A minibinder against a TetR/AcrR family transcriptional regulator from Acidobacteriota

The target was a TetR/AcrR family transcriptional regulator from Acidobacteriota, and the sequence used may be one domain of it.
Target: MVRTKERVAESSSEARDRLTEILDAAAELFYKQGYHATTVQDVADQVGMLKGSLYYYIKSKEDLLYATLEQVITRGDDYLVHKLAGSENPVDKLRLAMEAEIEYIIQNQVTVGLFLHEFHVLSSQRRRRILAKMRQFENRIVAIIEEGQAAGQFIDVNPRLAVYGILGMCNWIYRWYRRSRGMSLDEIKSVFTRIVLEGMVKA
Starting binder: SMSIDELVELMKDKFGLDDSGESVVKFQLELMVSSFGDDGDAVKEFKSEVEKLIRKSKGKSEAGVFFFFLYFFYFLRKH

Predicted starting complex, target first:
């Protein structure tokens, strides 16, 4: 058999699964210990790989961080797309988009927290790439608002600024939810979606 | 108009943020500003509105950040 590094390189499905395992382990370690205190060796130990084999998948510790943050965005975007499947009404789509964001934040606190705390560690160029990917996610929600506006269902406001207000409120859940006294996911979704929809929907 | 760092410091002082809260706010403001690309006038106007909203916010504690975004959202509703 080829060496573990070469064997993994020869199977794209196995290589993708292995990369996901590495990124999840890295995210957990970066979150628990901080980016600067975590070594590539720590990640290798966690996934049961030789350090040299790990370098087949990543070029550096910063590359590893970048890939973990990119994965957070990709998974969040995939979750939104999944949540919206089968929906056609812009008002329902906006409610589902908010629910998806709230659910994602609460159910993925480690990776979301890593993203929020360690984003600024990246080089300027990599930060701009991350922001560009975030804009693609945001554009889906902007499009929902624009669709509802064209149908006469939503008020006439700048849709991108509305999205930033909405996401600002949702993202802040990360900060206080871990400190909450038992407020349920359903209660949070109900209160937040009601506030936003009552503000957005034309009378 | 204030820089992003100055706005973050203003929010930090206003709402009593720790380092974690500061990181969340800074990310969110950077994201918002980045949406204007190279349009310097739009960036200035946005930052001026953000400064006004921070100063008008009722909360003097970390919980005030939620109400800052809620207030920001309702401000947009009227315009």
């Amino acid at each position: 058999m080829v060496r573990t590094k070469e064997r993994v390189a020869e199977s794209s499905s196995e290589a993708r699964d292995r990369l996901t395992e590495i990124l999840d382990a890295a995210a957990e370690l970066f979150y628990k210990q901080g980016y600067h205190a975590t070594t590539v060796q720590d990640v290798a130990d966690q996934v049961g790989m030789l350090k040299g084999s790990l370098y087949y998948y990543i070029k550096s510790k910063e590359d590893l961080l970048y890939a973990t943050l990119e994965q957070v965005i990709t998974r969040g975007d995939d979750y939104l797309v999944h949540k919206l499947a089968g929906s056609e009404n812009p008002v329902d789509k906006l409610r589902l988009a908010m629910e998806a964001e709230i659910e994602y934040i609460i159910q993925n606190q480690v990776t979301v927290g890593l993203f929020l705390h360690e984003f600024h560690v990246l080089s300027s160029q990599r930060r701009r790439r991350i922001l560009a990917k975030m804009r693609q996610f945001e554009n889906r929600i902007v499009a929902i608002i624009e669709e509802g506006q064209a149908a006469g269902q939503f008020i006439d406001v700048n849709p991108r600024l509305a999205v930033y207000g909405i996401l600002g409120m949702c993202n802040w859940i990360y900060r206080w939810y871990r400190r909450s006294r038992g407020m349920s996911l359903d209660e949070i979704k109900s209160v937040f979606t009601r506030i936003v929809l009552e503000g957005m929907v034309k009378a | 108009s204030m820089s992003i760092d100055e706005l973050v410091e203003l929010m930090k002082d206003k709402f009593g943020l720790d380092d974690s809260g500061e990181s969340v706010v800074k990310f969110q403001l950077e994201l918002m500003v980045s949406s204007f690309g190279d349009d310097g006038d739009a960036v200035k106007e946005f930052k001026s509105e953000v400064e006004k909203l921070i100063r008008k916010s009722k909360g003097k504690s970390e919980a005030g950040v939620f109400f800052f975004f809620l207030y920001f959202f309702y401000f947009l509703r009227k315009h």
Every structure and every outcome that follows was computed, inferred from how a structure prediction model judged the interface after each sequence change, and none of it was measured.

Trial 1 was the mutation F69L, in helix 4 of the binder. Introducing it was predicted to lower binding to the target, so the starting design remained the incumbent. F69 had packed on the target's G168 and M169. With leucine there, the model no longer placed the binder with confidence, so there were no new contacts to read. Leucine is also greasy, so the likelier loss was the broad, flat aromatic ring.

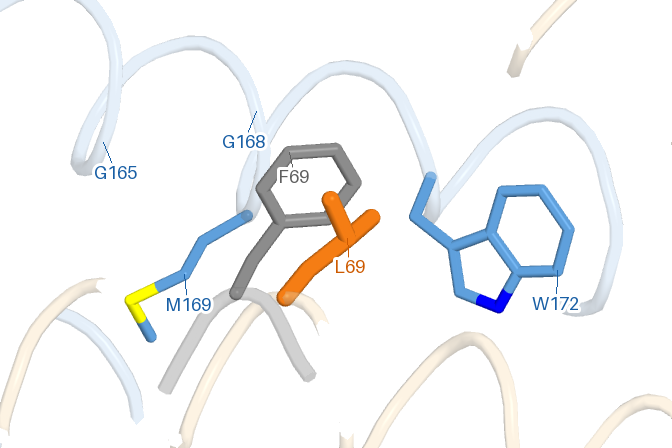
Close-up of F69L, with the old side chain in gray, the new one in orange and the target's G165, G168, M169 and W172 in blue. In every panel, a dashed line is a polar contact in that particular model; a bond that most other predictions lack is treated as absent in the text.

Trial 2 paired two neighbors near the end of helix 4, L76I/R77L. The interface with the target was predicted to be more stable, and the pair became the incumbent. I76 kept L76's contact with the target's L161 and added A162. R77 had packed on I155 and G199 and hydrogen-bonded to the backbone of G199; L77 kept the packing and gave up the bond. Elsewhere, the binder's S20 switched its hydrogen bond from the target's H117 to R175, and Q28 lost its bond to N171. Greasy side chains plausibly suited this patch, but the two mutations were never separated.

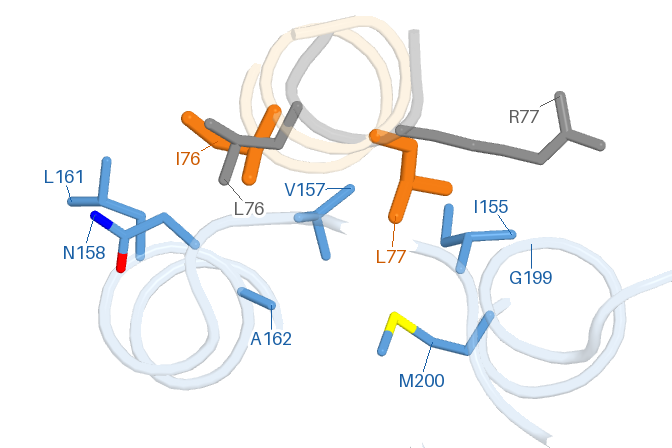
Close-up of R77L and L76I, with the target's I155, V157, N158, L161, A162, G199 and M200.

Trial 3 was Q28V, in helix 2. The modeled complex suggested that it loosened binding to the target, and by a large margin, so the incumbent stood. Q28 had only been brushing the target's G168 and N171. V28 gave no trustworthy pose at all. Valine cannot hydrogen-bond through its side chain, which may have mattered beside a polar asparagine.

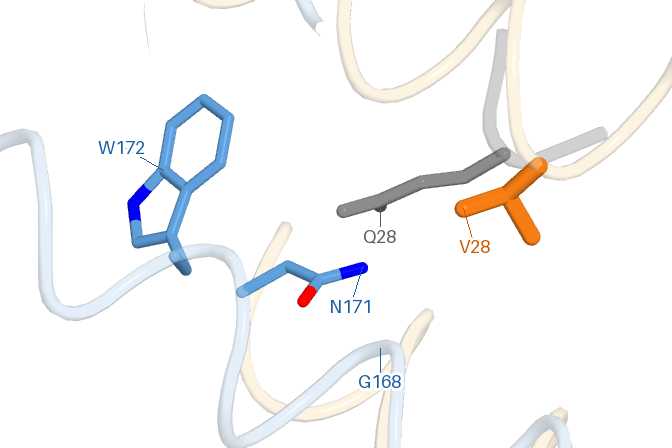
Close-up of Q28V, laid onto the earlier design's pose, with the target's G168, N171 and W172.

Trial 4 joined a helix 2 mutation to a helix 4 mutation, L31M/F73V. Set against the incumbent, the variant was predicted to bind far less well, and it was dropped. L31 had packed on the target's M134, E138 and Y164, while F73 had filled a pocket lined by A162, I166, M169, V196 and M200. Neither replacement could be placed reliably. Valine is much smaller than phenylalanine and may have left that pocket underfilled, though the trial could not say which mutation did the damage.

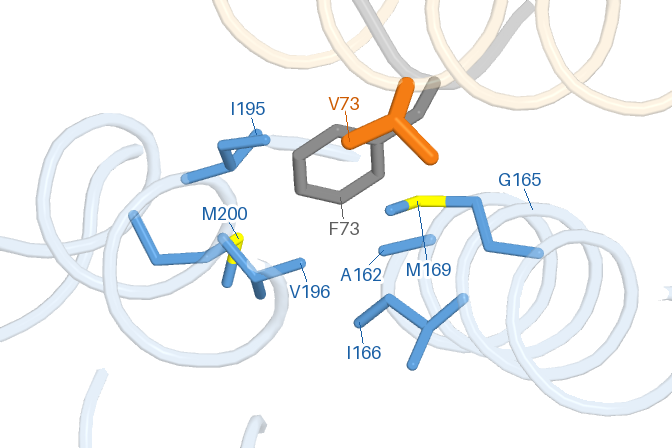
Close-up of F73V, with the target's A162, G165, I166, M169, I195, V196 and M200.

Trial 5 was F75Y, also in helix 4. Introducing it was predicted to raise binding to the target, and it was carried forward. The contacts did not explain why. Neither F75 nor Y75 held a steady contact with the target, and the only listed change was a loss, that of L31's packing on the target's E138.

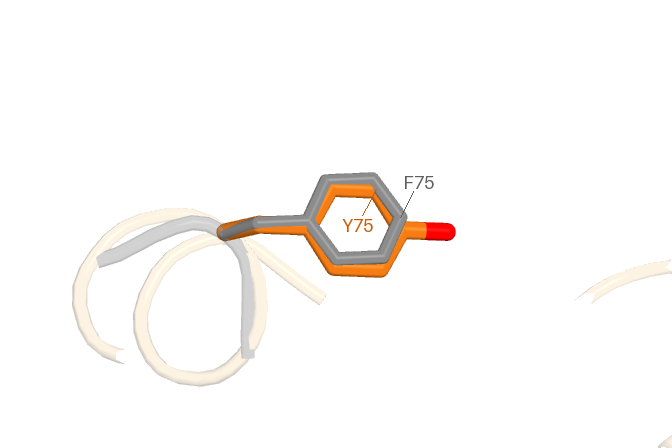
Close-up of F75Y, where no target residue is close enough to be drawn.

Trial 6 put two mutations into helix 4, V65I/I76D. The interface with the target was predicted to be far less stable, and the incumbent was kept. V65 had packed on the target's W172, and I76 on L161 and A162. The model lost confidence in the pose of both replacements. An aspartate's charge would be poorly matched to L161 and A162, which makes I76D a reasonable suspect, but V65I was never tried alone.

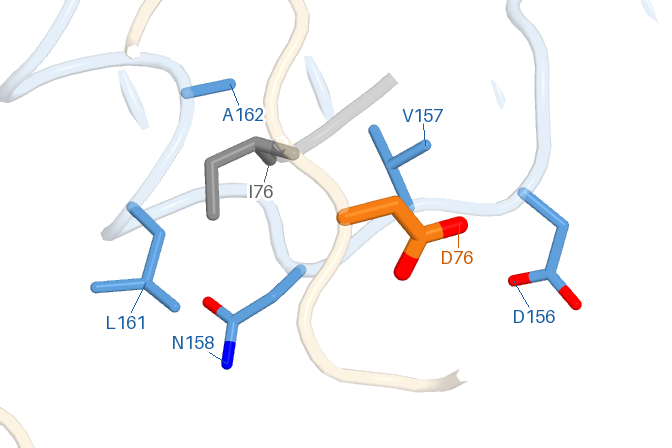
Close-up of I76D, laid onto the earlier design's pose, with the target's D156, V157, N158, L161 and A162.

Trial 7 was L31H/L70D, one mutation in each of the two main binding helices. The modeled complex suggested weaker binding than the incumbent's, so it was not kept. H31 actually gained contacts: it packed on the target's L131, E138 and Y164 and hydrogen-bonded to E138, where L31 had touched only Y164. D70 still sat against M169, as L70 had. A charged group against that greasy methionine is a plausible cost, but the pair was tested only together.

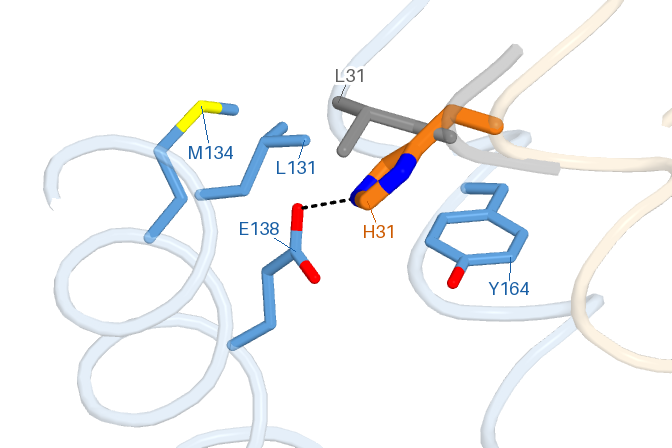
Close-up of L31H, with the target's L131, M134, E138 and Y164.

Trial 8 was G21R, in helix 2. Set against the incumbent, the variant was predicted to bind less well, and the incumbent stayed. G21 had barely met the target's W172 and R175. R21 packed on both and hydrogen-bonded to H117, yet it also brought a positive charge up to R175, itself positive. The binder's D18 lost its salt bridge with R175, and S20 lost its hydrogen bond there. Repulsion between like charges probably outweighed the added contacts.

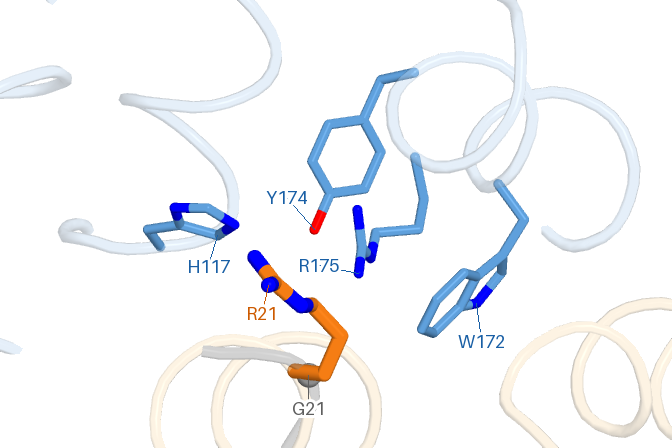
Close-up of G21R, with the target's H117, W172, Y174 and R175.

Trial 9 was E62L, in helix 4. Introducing it was predicted to lower binding to the target by a large margin, and it went no further. E62 had packed on the target's W172, bonded to it through its own backbone, and formed a salt bridge with R175. With L62 the model found no pose it could trust. Leucine carries no charge to answer R175, and that was probably the main loss.

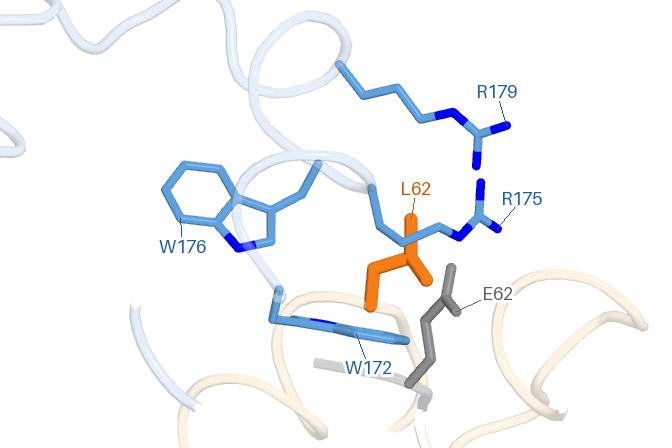
Close-up of E62L, with the target's W172, R175, W176 and R179.

Trial 10 returned to F69L, now on an incumbent carrying L76I, R77L and F75Y. The interface was predicted to be far less stable, a heavier penalty than the first time, and the incumbent stood. Again F69's packing on the target's G168 and M169 gave way to an uncertain pose. The aromatic ring still seemed to be what this spot required.

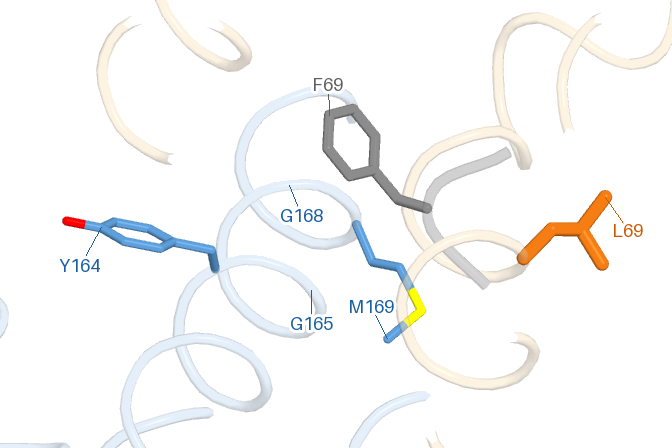
Close-up of F69L, laid onto the earlier design's pose, with the target's Y164, G165, G168 and M169.

Trial 11 was Q28H, at the helix 2 position where valine had been tried. The modeled complex suggested tighter binding than the incumbent's, and H28 was carried forward. Q28 had been only grazing the target's G168 and N171; H28 packed on N171 and hydrogen-bonded to it. A side chain that is both polar and aromatic plausibly suited this asparagine, which also fits valine's failure.

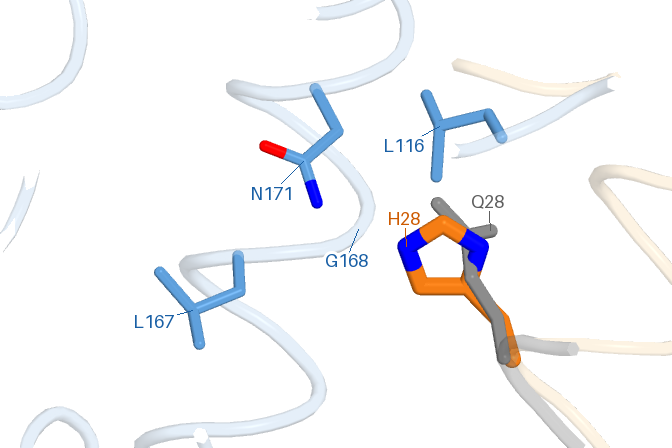
Close-up of Q28H, with the target's L116, L167, G168 and N171.

Trial 12 was V24L, one turn earlier in helix 2. Set against the incumbent, the variant was predicted to bind far less well, and V24 was kept. V24 had packed on the target's L116, W172 and Y174. L24 held the first two but exchanged Y174 for R175, and the binder's E62 lost its packing on W172. The extra bulk of leucine may have crowded a snug spot.

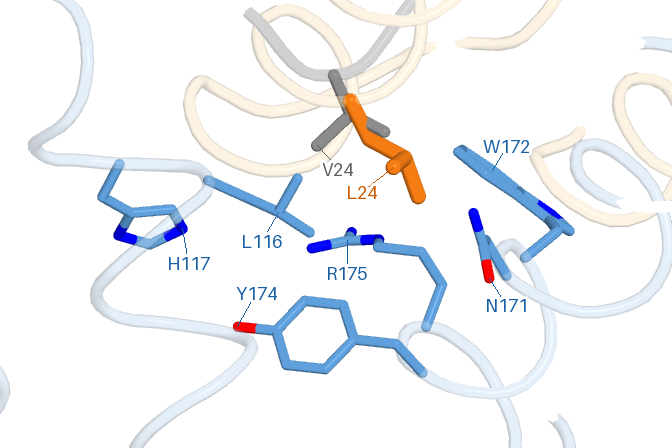
Close-up of V24L, with the target's L116, H117, N171, W172, Y174 and R175.

Trial 13 was G21A/F72L, spanning helices 2 and 4. Introducing the pair was predicted to raise binding to the target, and it became the incumbent. A21 now packed on the target's W172. L72 lost the contacts F72 had made with L161 and G165, but the binder's M32 and S35 took up packing on L161, and F69 reached W172. A small, uncharged methyl group against W172 was a plausible gain, though the two mutations cannot be credited separately.

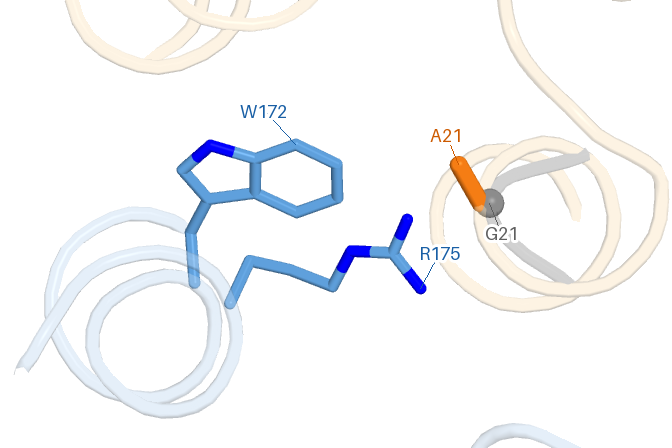
Close-up of G21A, with the target's W172 and R175.

Trial 14 was F27L/F66S, again one mutation in each helix. The interface with the target was predicted to be less stable, so the incumbent remained. F27 had packed on the target's F115, L116, F119 and M134, whereas L27 only skimmed L116, F119 and H120. S66 gave up F66's packing on F192 for a hydrogen bond to W176. Losing two aromatic rings from greasy surroundings probably hurt, in shares the trial could not divide.

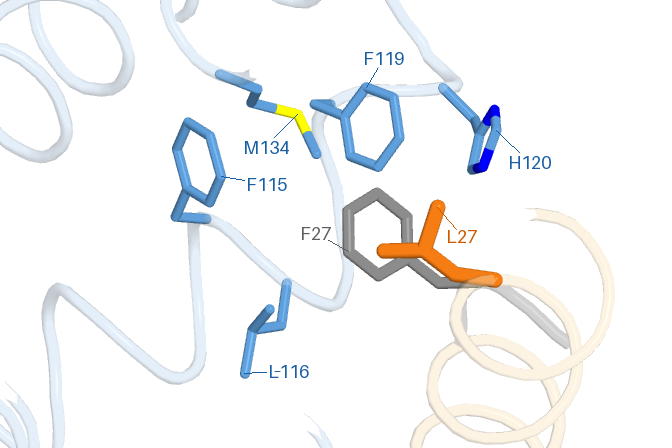
Close-up of F27L, with the target's F115, L116, F119, H120 and M134.

Trial 15 was V65Q, in helix 4. The modeled complex suggested much weaker binding than the incumbent's, and the mutation was rejected. V65 had packed on the target's W172; Q65 left the model without a dependable pose. A polar side chain was probably a poor exchange for a greasy one against that tryptophan.

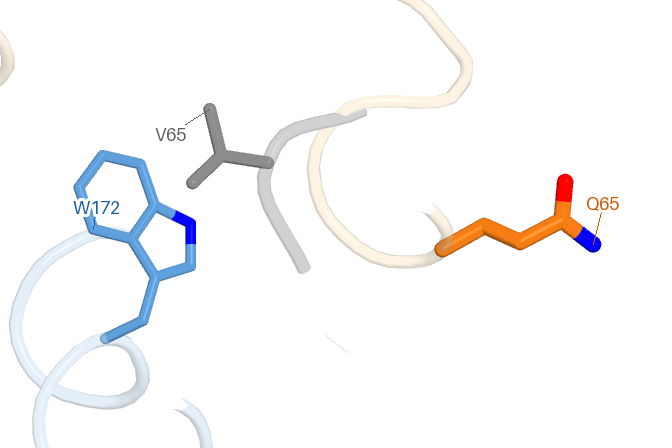
Close-up of V65Q, laid onto the earlier design's pose, with the target's W172.

Trial 16 was E62W, a second change at that glutamate. Set against the incumbent, the variant was predicted to bind far less well, and E62 stayed. W62 packed on both W172 and R175 of the target, but the salt bridge with R175 was gone, and the binder's V24 lost its contact with Y174. As with leucine, the missing negative charge was the likeliest reason.

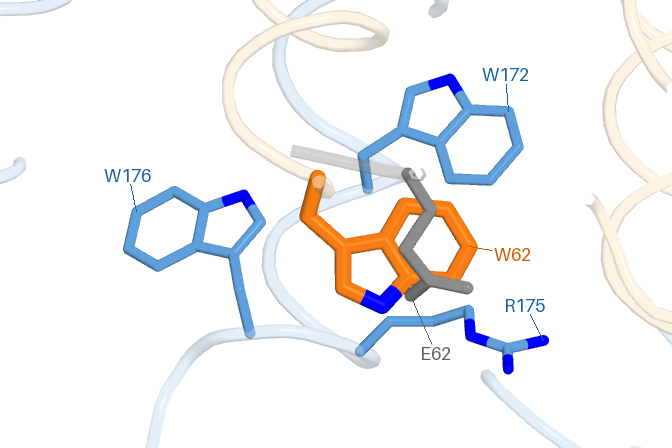
Close-up of E62W, with the target's W172, R175 and W176.

Trial 17 was E30Y/F73Y, in helices 2 and 4. Introducing the pair was predicted to lower binding to the target, and the incumbent was retained. E30 had hydrogen-bonded to the target's H120, and Y30 found no steady partner. Y73 gained a hydrogen bond to the backbone of V196 but lost packing on G165 and M200. Either loss could have contributed, and the trial did not separate them.

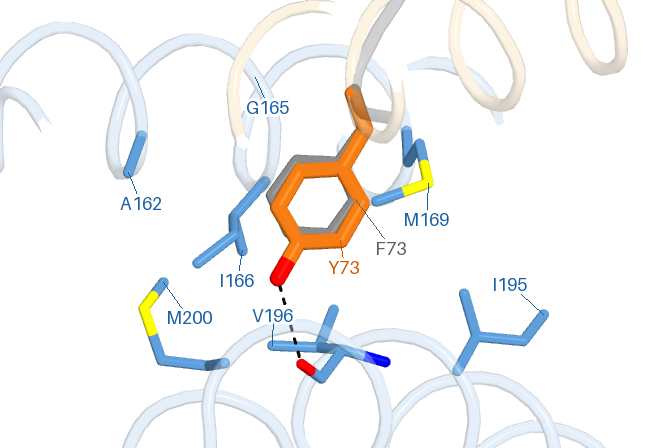
Close-up of F73Y, with the target's A162, G165, I166, M169, I195, V196 and M200.

That left the incumbent from trial 13 as the best design overall, predicted to bind far better than the starting one. It carried G21A, Q28H, F72L, F75Y, L76I and R77L.
Final binder: SMSIDELVELMKDKFGLDDSAESVVKFHLELMVSSFGDDGDAVKEFKSEVEKLIRKSKGKSEAGVFFFFLYLFYYILKH

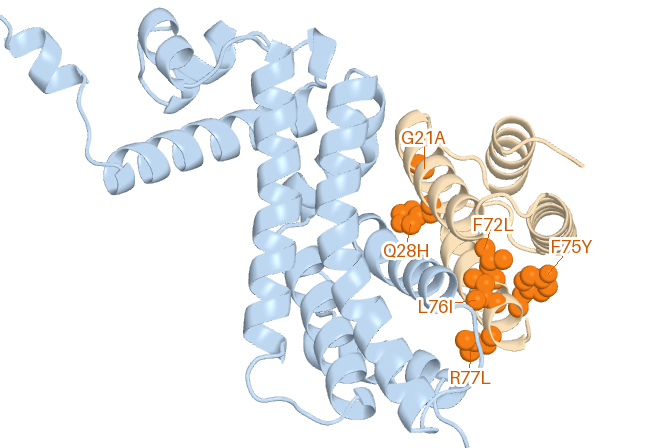
The whole final complex, with the target in pale blue, the binder in pale orange and the side chains that differ from the start as orange spheres.

What, then, did the predictions favor for this target? Around the target's W172 and R175, they favored a negative charge at position 62, since both uncharged replacements fell far behind. They favored valine over leucine at 24 and over glutamine at 65, and they disfavored a positive charge at 21, where alanine was at least compatible with a gain. Beside the target's N171, position 28 did best with histidine and badly with valine, so a side chain able to hydrogen-bond looked worthwhile.

Over G168 and M169, position 69 called for phenylalanine; leucine failed there twice. The greasy pocket around I166, M169, V196 and M200 was best served by phenylalanine at 73, although both alternatives were tried only alongside other mutations. The same doubt covers phenylalanine at 27 and 66, leucine at 31 and 70, and the isoleucine and leucine at 76 and 77, all of which appeared in the best design. The things to avoid were a positive charge near R175, loss of the negative charge that faces it, and, more tentatively, charged or polar groups set against the greasy stretches of the surface.